A protein surface that mixes hydrophobic side chains with charged ones poses a double problem: a partner must cover the oily groups, yet leave each charge with either water or a suitable counterpart. The site considered here, on a Crp/Fnr family transcriptional regulator from Sphingobacterium, sets leucines, valines and phenylalanines among arginines, aspartates and serines.

The target sequence, possibly one domain of the protein, is: MSFKRYRRGELIFKVGERVDTIALLVEGAVYSDFYDEDGNQRITSFHCPLDSGEIVFNYEDYLQERPSQKSYKAFGDSLLLLLDISAVKVLYDRFPRFYQLELMIMQPNLIHALKNISILQARTAAEKIALLKEHSPKTFQVFPYSYIASFLGIHRNTLNAVLTTL

The starting design, a minibinder of three helices and 73 residues, is: MTKEEKKARFKKLIKAFENAFDFLDYAIKKNGLDEFDEEFEEFKEFFEEIKRAMDNGDEETLDFLIRAFEDKR

Folding the sequences together gives this model.
């Protein structure tokens, strides 16, 4: 069985590693982060299966052929399927319609990522919070408000104030 | 390449295909993508051929697959 279990806080993919693995999040929750020049954690993405975030893959660093610039970590007990990219390439040479399959399963994840850009570009904290709740409701159920505030680039007190006025 | 090195690379290849099988099976079922059932059945047959090649010691087939896998890394 190819499933791998991770416990809360375990590293799935580490900063500086070669990007050679695609993960499918079957159960649980994953987030990505990096530490800026001042040593502050910056949350860059959330992955929950029910929010169309089940594909966990650093596509940019893979395509740029560079070491991963961020880490991926399990937030709670998580179950993942790990796929070696080299195996994917061999399979697609033999079964080229699987490129179409990959595109179809990646499209919701691409849309989810593009919505994150729109969320981060919203003018006010209230707008950011509303958009995130609309597009990623499981994220608000799973992750603590400190992580959500970090992702949105707002203070936790701002997040709490907006949520209490709704 | 030594016999032991070939065995290690082959075990790695088999595991990679087992992971791909489980990934595709899960993805097809979860997303209701039954239009790929025929291609997935063909992949199942391909994977069984690889397992039979291992059981039968068909080194020519295994060497081809190992080379193809290593060239894609």
């Amino acid at each position: 069985m190819s499933f791998k279990r991770y416990r809360r806080g375990e590293l799935i993919f580490k900063v500086g590693e070669r990007v050679d693995t695609i993960a499918l999040l079957v159960e649980g929750a994953v987030y990505s982060d990096f530490y800026d020049e001042d040593g502050n954690q910056r949350i860059t993405s959330f992955h929950c299966p029910l929010d169309s975030g089940e594909i966990v893959f650093n596509y940019e660093d893979y395509l740029q052929e560079r070491p991963s610039q961020k880490s991926y970590k399990a937030f709670g007990d998580s179950l993942l399927l790990l796929l070696d990219i080299s195996a994917v390439k061999v399979l697609y040479d033999r079964f080229p319609r699987f490129y179409q399959l990959e595109l179809m399963i990646m499209q919701p994840n691409l849309i989810h990522a593009l919505k994150n850009i729109s969320i981060l570009q919203a003018r006010t904290a209230a707008e950011k919070i509303a958009l995130l709740k609309e597009h990623s409701p499981k994220t608000f159920q799973v992750f603590p408000y400190s992580y959500i505030a970090s992702f949105l680039g707002i203070h936790r007190n701002t997040l709490n104030a907006v949520l209490t006025t709704l | 390449m030594t016999k032991e090195e070939k065995k290690a690379r082959f075990k790695k290849l088999i595991k990679a295909f087992e992971n791909a099988f489980d990934f595709l099976d899960y993805a097809i079922k979860k997303n209701g993508l039954d239009e790929f059932d025929e291609e997935f059945e063909e992949f199942k047959e391909f994977f069984e051929e690889i397992k039979r090649a291992m059981d039968n010691g068909d080194e020519e087939t295994l060497d081809f697959l190992i080379r193809a896998f290593e060239d894609k890394r």

Every structure and outcome here is computed, so each verdict comes from a prediction and none from an assay. Each variant is made from the best design so far and compared with it, and its mutations are carried forward only if it ranks higher.

The first variant combines p.Phe17Tyr and p.Glu42Ala. Binder Phe17, in helix 1, rests on target Val90, and binder Glu42, in helix 2, on target Phe95. The variant is predicted to lose much of its affinity. No reliable bound arrangement emerges, so contacts cannot show whether the added hydroxyl or the shortened side chain is responsible.

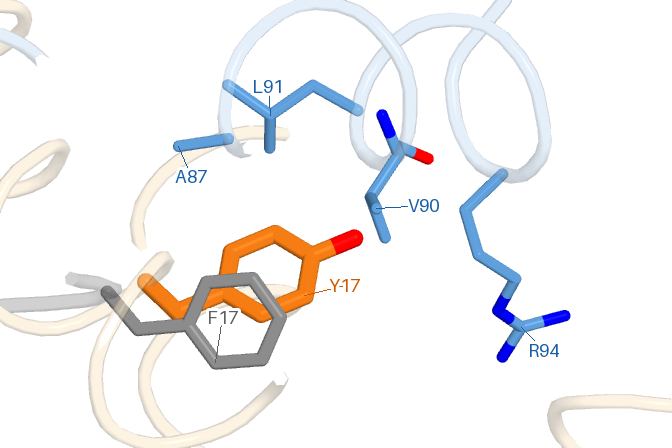
The p.Phe17Tyr site, with the old side chain in gray, the new one in orange, and target Ala87, Val90, Leu91 and Arg94 in blue. Each close-up shows one of several predicted models, with close polar atoms joined by dashes; the discussion ignores those that don't recur across predictions.

In helix 2, p.Glu39Phe replaces a glutamate that forms a salt bridge with target Arg97 and touches Phe98; in helix 3, p.Phe69Tyr alters a ring lying on target Ser86, Ala87 and Val90. Predicted recognition of the target is essentially intact. The tyrosine keeps the same neighbours, while the new phenylalanine meets target Phe95, Arg97, Phe98 and Leu101. Added hydrophobic contact may offset the lost charge pairing.

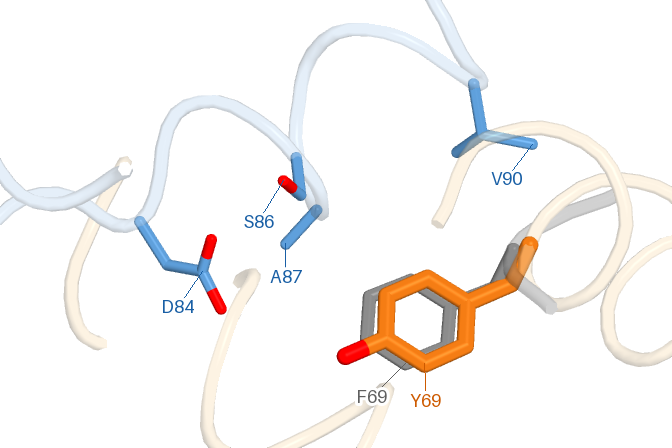
The p.Phe69Tyr site beside target Asp84, Ser86, Ala87 and Val90.

The mutations p.Phe17Val and p.Phe43Leu remove a ring on target Val90 and a helix 2 ring on target Leu91, Phe95 and Phe98. This variant is expected to bind more weakly than the best design so far. The valine touches target Leu91 instead of Val90, and the leucine no longer reaches Leu91. The smaller side chains probably cover this hydrophobic patch less completely.

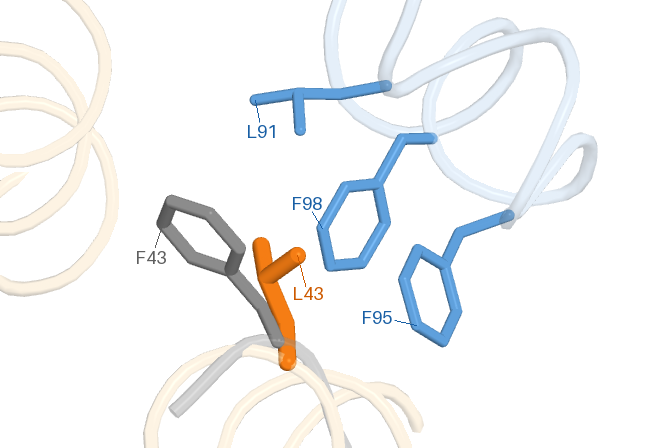
The p.Phe43Leu site with target Leu91, Phe95 and Phe98.

Consider p.Phe10Tyr with p.Asn19Pro, both in helix 1. Binder Phe10 has no lasting target contact, whereas Asn19 hydrogen-bonds to target Ser2. The pair helps predicted binding and is carried forward. The tyrosine stays out of the interface; the proline gives up the hydrogen bonds and lies against target Ser2 and Leu81. Its nonpolar ring may suit that spot, but neither mutation can be credited alone.

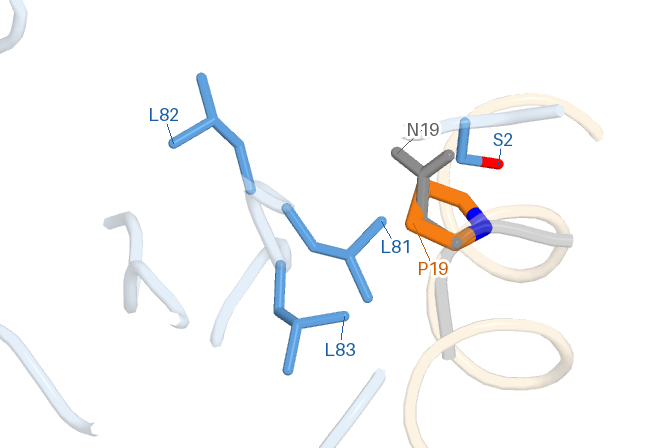
The p.Asn19Pro site with target Ser2, Leu81, Leu82 and Leu83.

The next variant carries p.Glu39Asp and p.Phe46Trp in helix 2, with p.Ala68Glu and p.Lys72His in helix 3. Beforehand, the glutamate pairs with target Arg97, the phenylalanine touches target Phe95, the alanine touches target Val90, and the lysine pairs with target Asp93. So altered, the binder is predicted to bind more readily, and all four mutations are kept.

Binder Asp39 preserves the salt bridge, and the broader Trp46 spans target Arg94 and Phe95. Binder Glu68 forms a salt bridge with the same Arg94, while His72 hydrogen-bonds to target Asp93 and, through its backbone, to target Ser86. Offering an arginine both an aromatic surface and a countercharge is a plausible source of the gain, though the contributions cannot be separated.

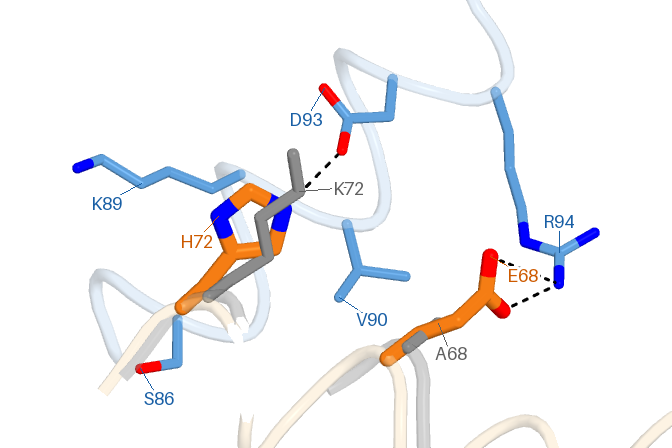
The p.Lys72His and p.Ala68Glu sites with target Ser86, Lys89, Val90, Asp93 and Arg94.

The pair p.Glu35Lys and p.Leu65Val changes a helix 2 residue whose backbone hydrogen-bonds to target Arg97 and a helix 3 residue that grazes target Val90. The variant roughly keeps its predicted affinity. The lysine retains the bond and reaches target Met104, and the valine brushes target Arg94. A backbone bond needs no particular side chain, which may explain why charge reversal is tolerated.

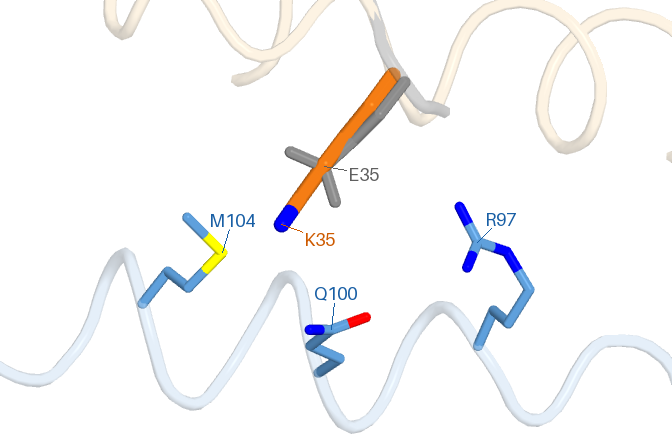
The p.Glu35Lys site with target Arg97, Gln100 and Met104.

With p.Lys30Ala and p.Trp46Ser, the binder gives up a helix 1 lysine in faint contact with target Glu54 and the indole covering target Arg94 and Phe95. Modelled recognition is far poorer. The alanine touches target Ser52, but the serine scarcely reaches the indole's former partners. Loss of that aromatic cover is the likelier cause, although it is not tested alone.

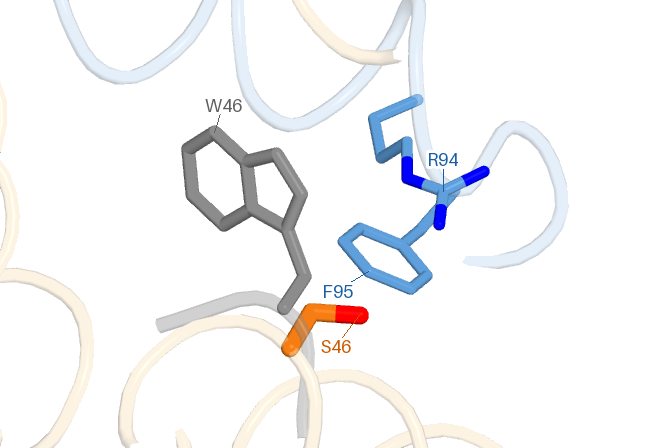
The p.Trp46Ser site with target Arg94 and Phe95.

In helix 3, p.Phe64Leu and p.Glu68Tyr replace a ring that skims target Arg94 and the carboxylate paired with that arginine. Weaker binding is expected than for the best design so far. The leucine makes no steady contact, while the tyrosine lies on target Val90 and Asp93 and hydrogen-bonds to the latter. These contacts apparently fail to make up for those lost at Arg94.

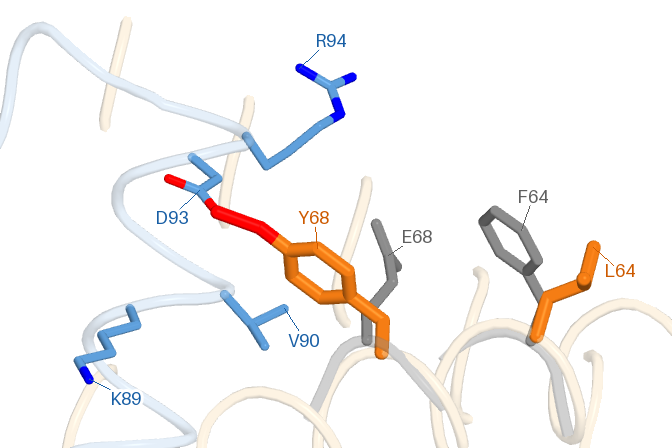
The p.Glu68Tyr and p.Phe64Leu sites with target Lys89, Val90, Asp93 and Arg94.

Take next p.Phe17Pro with p.Glu35Tyr. Binder Phe17 now sits on target Ala87 and Val90, and the Glu35 backbone bonds to target Arg97. The pair severely hurts predicted binding. The proline loses touch with the target, the tyrosine only grazes target Arg97 and Met104, and the binder shifts, breaking its Glu68 salt bridge. Proline lacks an amide hydrogen and may distort helix 1 at this point.

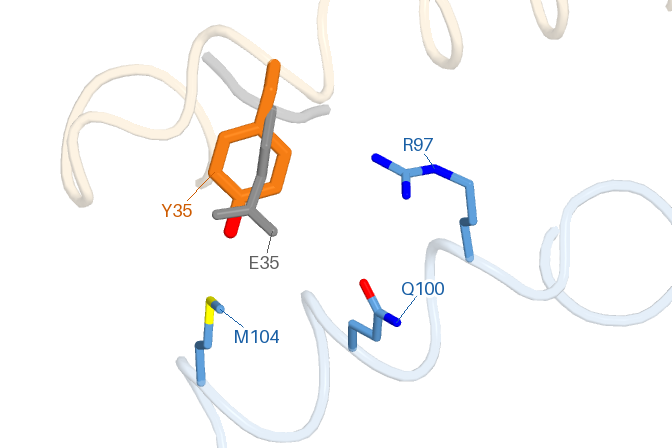
The p.Glu35Tyr site with target Arg97, Gln100 and Met104.

The mutations p.Ala20Val and p.Ala27Thr enlarge two helix 1 alanines, the first just reaching target Leu83 and Leu91, the second without a stable contact. The binder is now computed to engage the target more readily, and both are carried forward. The valine settles against target Ala87 and Leu91, and the threonine against target Leu101 and Ile105. These small branched side chains probably fill space that alanine leaves empty.

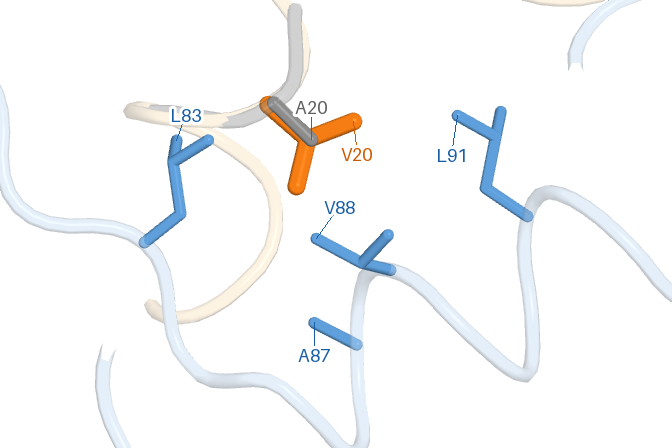
The p.Ala20Val site with target Leu83, Ala87, Val88 and Leu91.

Another variant joins p.Asp22Lys, p.Phe23Ile, p.Glu42Leu and p.Glu68Gln. In helix 1, Asp22 hydrogen-bonds to target Ser2 and Phe23 lies on target Leu24, Leu83 and Ile105; binder Glu42 touches target Phe95, and Glu68 pairs with target Arg94. The variant loses predicted affinity. The lysine meets target Phe3 and Leu81 without the hydrogen bonds, the isoleucine retains only target Leu83, and the glutamine trades the salt bridge for contact with target Val90. The leucine stays on target Phe95. Any of the losses could contribute.

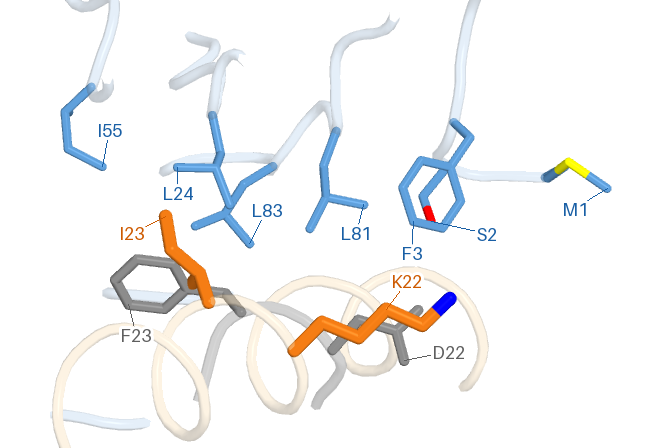
The p.Phe23Ile and p.Asp22Lys sites with target Ser2, Phe3, Leu24, Leu81 and Leu83.

The pair p.Phe17Leu and p.Pro19Asn replaces the ring on target Ala87 and Val90 and the proline on target Ser2 and Leu81. Computed recognition is about the same. The leucine only brushes target Ala87, but binder Leu13 takes up the ring's contacts, and the asparagine hydrogen-bonds to target Ser2 and the Leu82 backbone. These gains may compensate, and proline appears dispensable in this setting.

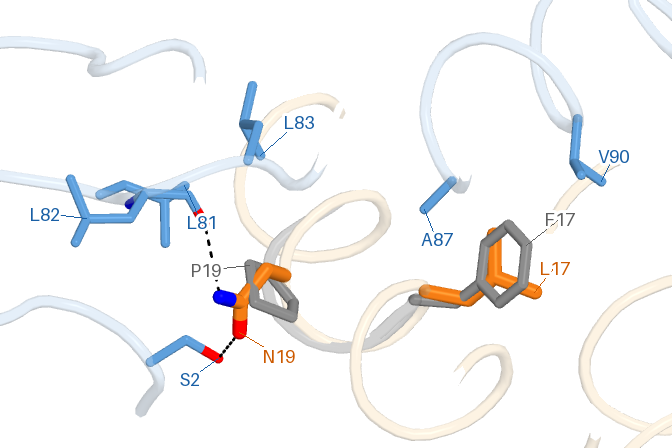
The p.Pro19Asn and p.Phe17Leu sites with target Ser2, Leu81, Leu82, Ala87 and Val90.

Next, p.Glu42Asp shortens the side chain on target Phe95, and p.Arg67Glu reverses a helix 3 charge outside the interface. Binding is expected to be on par with the best design so far. The aspartate still reaches Phe95 and the new glutamate finds no partner, consistent with an undisturbed interface.

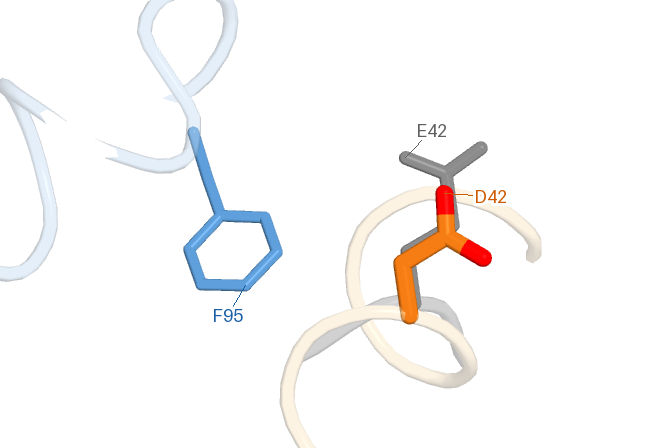
The p.Glu42Asp site with target Phe95.

Now consider p.Glu42Asp, again beside target Phe95, with p.Asp63Lys at a helix 3 position that has no regular target contact. This pairing hurts predicted binding. Binder Asp42 keeps its contact and Lys63 makes none, so the contacts do not explain the decline.

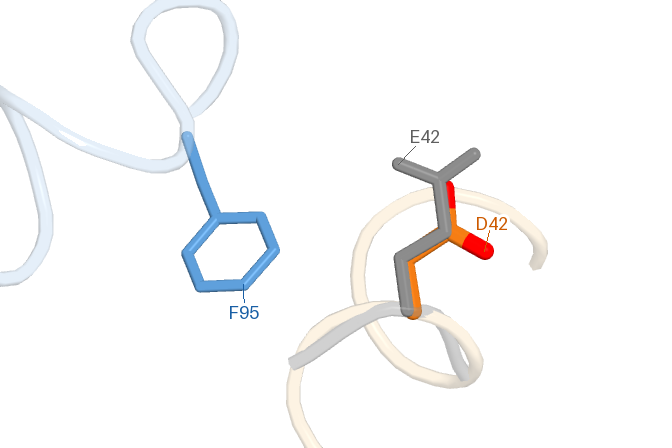
Target Phe95 beside the binder's p.Glu42Asp mutation.

The helix 3 mutations p.Glu60Lys and p.Phe64Glu change a residue clear of the target and one that grazes target Arg94. Bearing both, the binder is predicted to bind much as before. Neither new side chain holds a target contact, which suggests that both positions are peripheral.

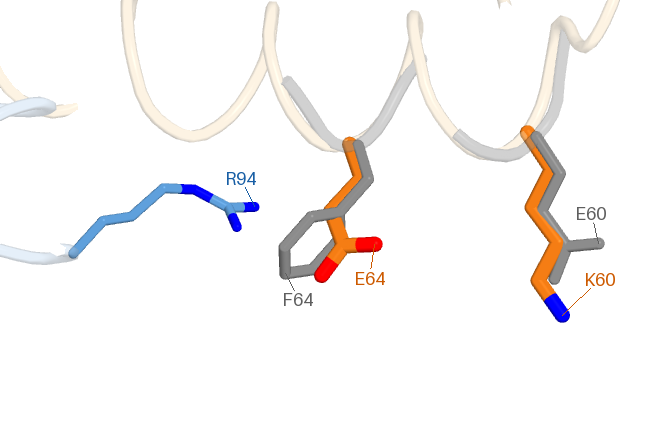
The p.Phe64Glu and p.Glu60Lys sites with target Arg94.

With p.Thr27Ile and p.Glu35Phe, hydrophobic residues replace the threonine on target Leu101 and Ile105 and the glutamate whose backbone bonds to target Arg97. The variant loses computed affinity. Both positions keep those contacts, but binder Val20 leaves target Leu91, Tyr26 leaves target Phe3, and Asp22 loses its bond to the backbone of target Ser2. The added bulk may unsettle the seating of helix 1.

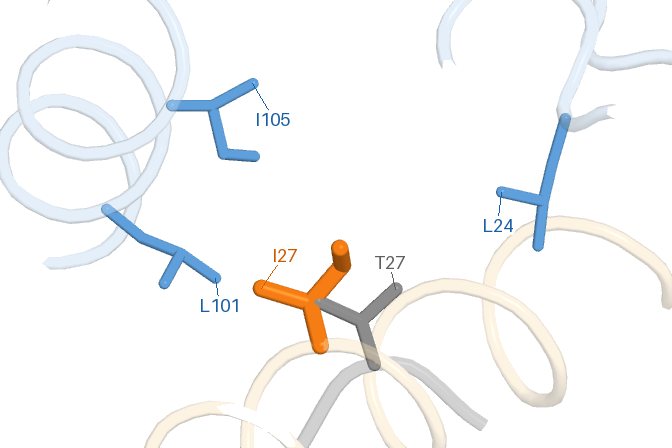
The p.Thr27Ile site with target Leu24, Leu101 and Ile105.

In another variant, p.Glu42Asp, at the contact with target Phe95, accompanies p.Asp71Lys, at a helix 3 position with no steady target partner. Predicted recognition is largely unchanged. The aspartate stays on Phe95 and the lysine remains free. Binder Glu68 loses its salt bridge to target Arg94 and lies near the like-charged target Asp93, so that bridge seems not to be essential.

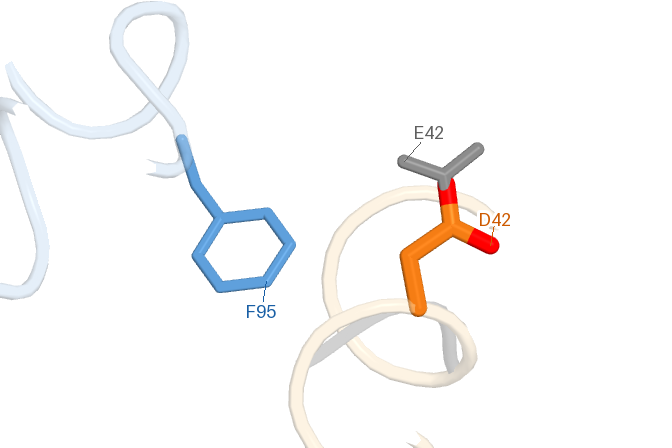
The binder's p.Glu42Asp mutation next to target Phe95.

The mutation p.Asn31Gly removes a helix 1 side chain that hydrogen-bonds to target Ser52, and comes with p.Glu42Asp at target Phe95. This variant is expected to bind far more weakly than the best design so far. The aspartate keeps its contact, the glycine has none, and the binder shifts, drawing its Pro19 and Asp22 off target Leu81. Since Asp42 is tolerated in two other variants, suspicion falls on glycine, which forfeits the bond and may loosen the helix.

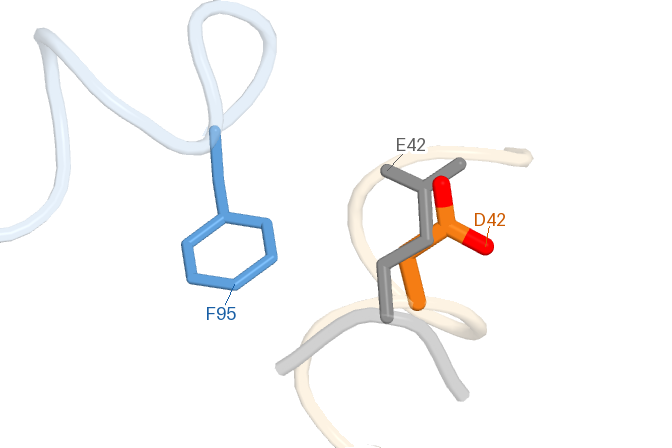
A close view of p.Glu42Asp and target Phe95.

The best design overall carries p.Phe10Tyr, p.Asn19Pro, p.Ala20Val, p.Ala27Thr, p.Glu39Asp, p.Phe46Trp, p.Ala68Glu and p.Lys72His. It ranks far above the starting design, and its interface is predicted with confidence.

Its sequence is: MTKEEKKARYKKLIKAFEPVFDFLDYTIKKNGLDEFDEDFEEFKEWFEEIKRAMDNGDEETLDFLIREFEDHR

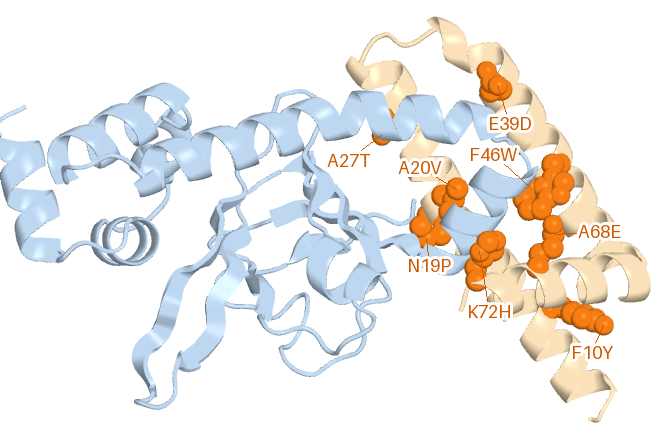
The whole final complex, with the target in pale blue, the binder in pale orange, and side chains that differ from the start as orange spheres.

The predictions favor a binder that covers this target's hydrophobic surface with aromatic rings and fills the gaps with small branched side chains. In helix 1, Phe23 and Tyr26 cover the strands around target Leu24, Phe17 and Val20 meet target Ala87, Val90 and Leu91, and Thr27 reaches target Leu101 and Ile105. In helix 2, Phe36, Phe43 and Trp46 lie along the target from Leu91 to Met104. Polar partners surround this core: binder Asp22 for target Ser2, Asn31 for target Ser52, and His72 for target Asp93. Binder Asp39 and Glu68 pair with target Arg97 and Arg94, although a salt bridge at either position can be lost without a clear predicted penalty.

Because the mutations come in groups, the cautions are inferences. The predictions disfavor variants that shrink the rings at binder positions 23, 43 or 46, place glycine at 31, or replace the acids at 22 or 68. They also disfavor those with isoleucine at 27, an aromatic ring at 35, or tyrosine, valine or proline at 17, where leucine is tolerated alongside p.Pro19Asn. Charge changes away from the interface bring no predicted gain; the improvements come with closer packing and well-matched polar groups on the binding face.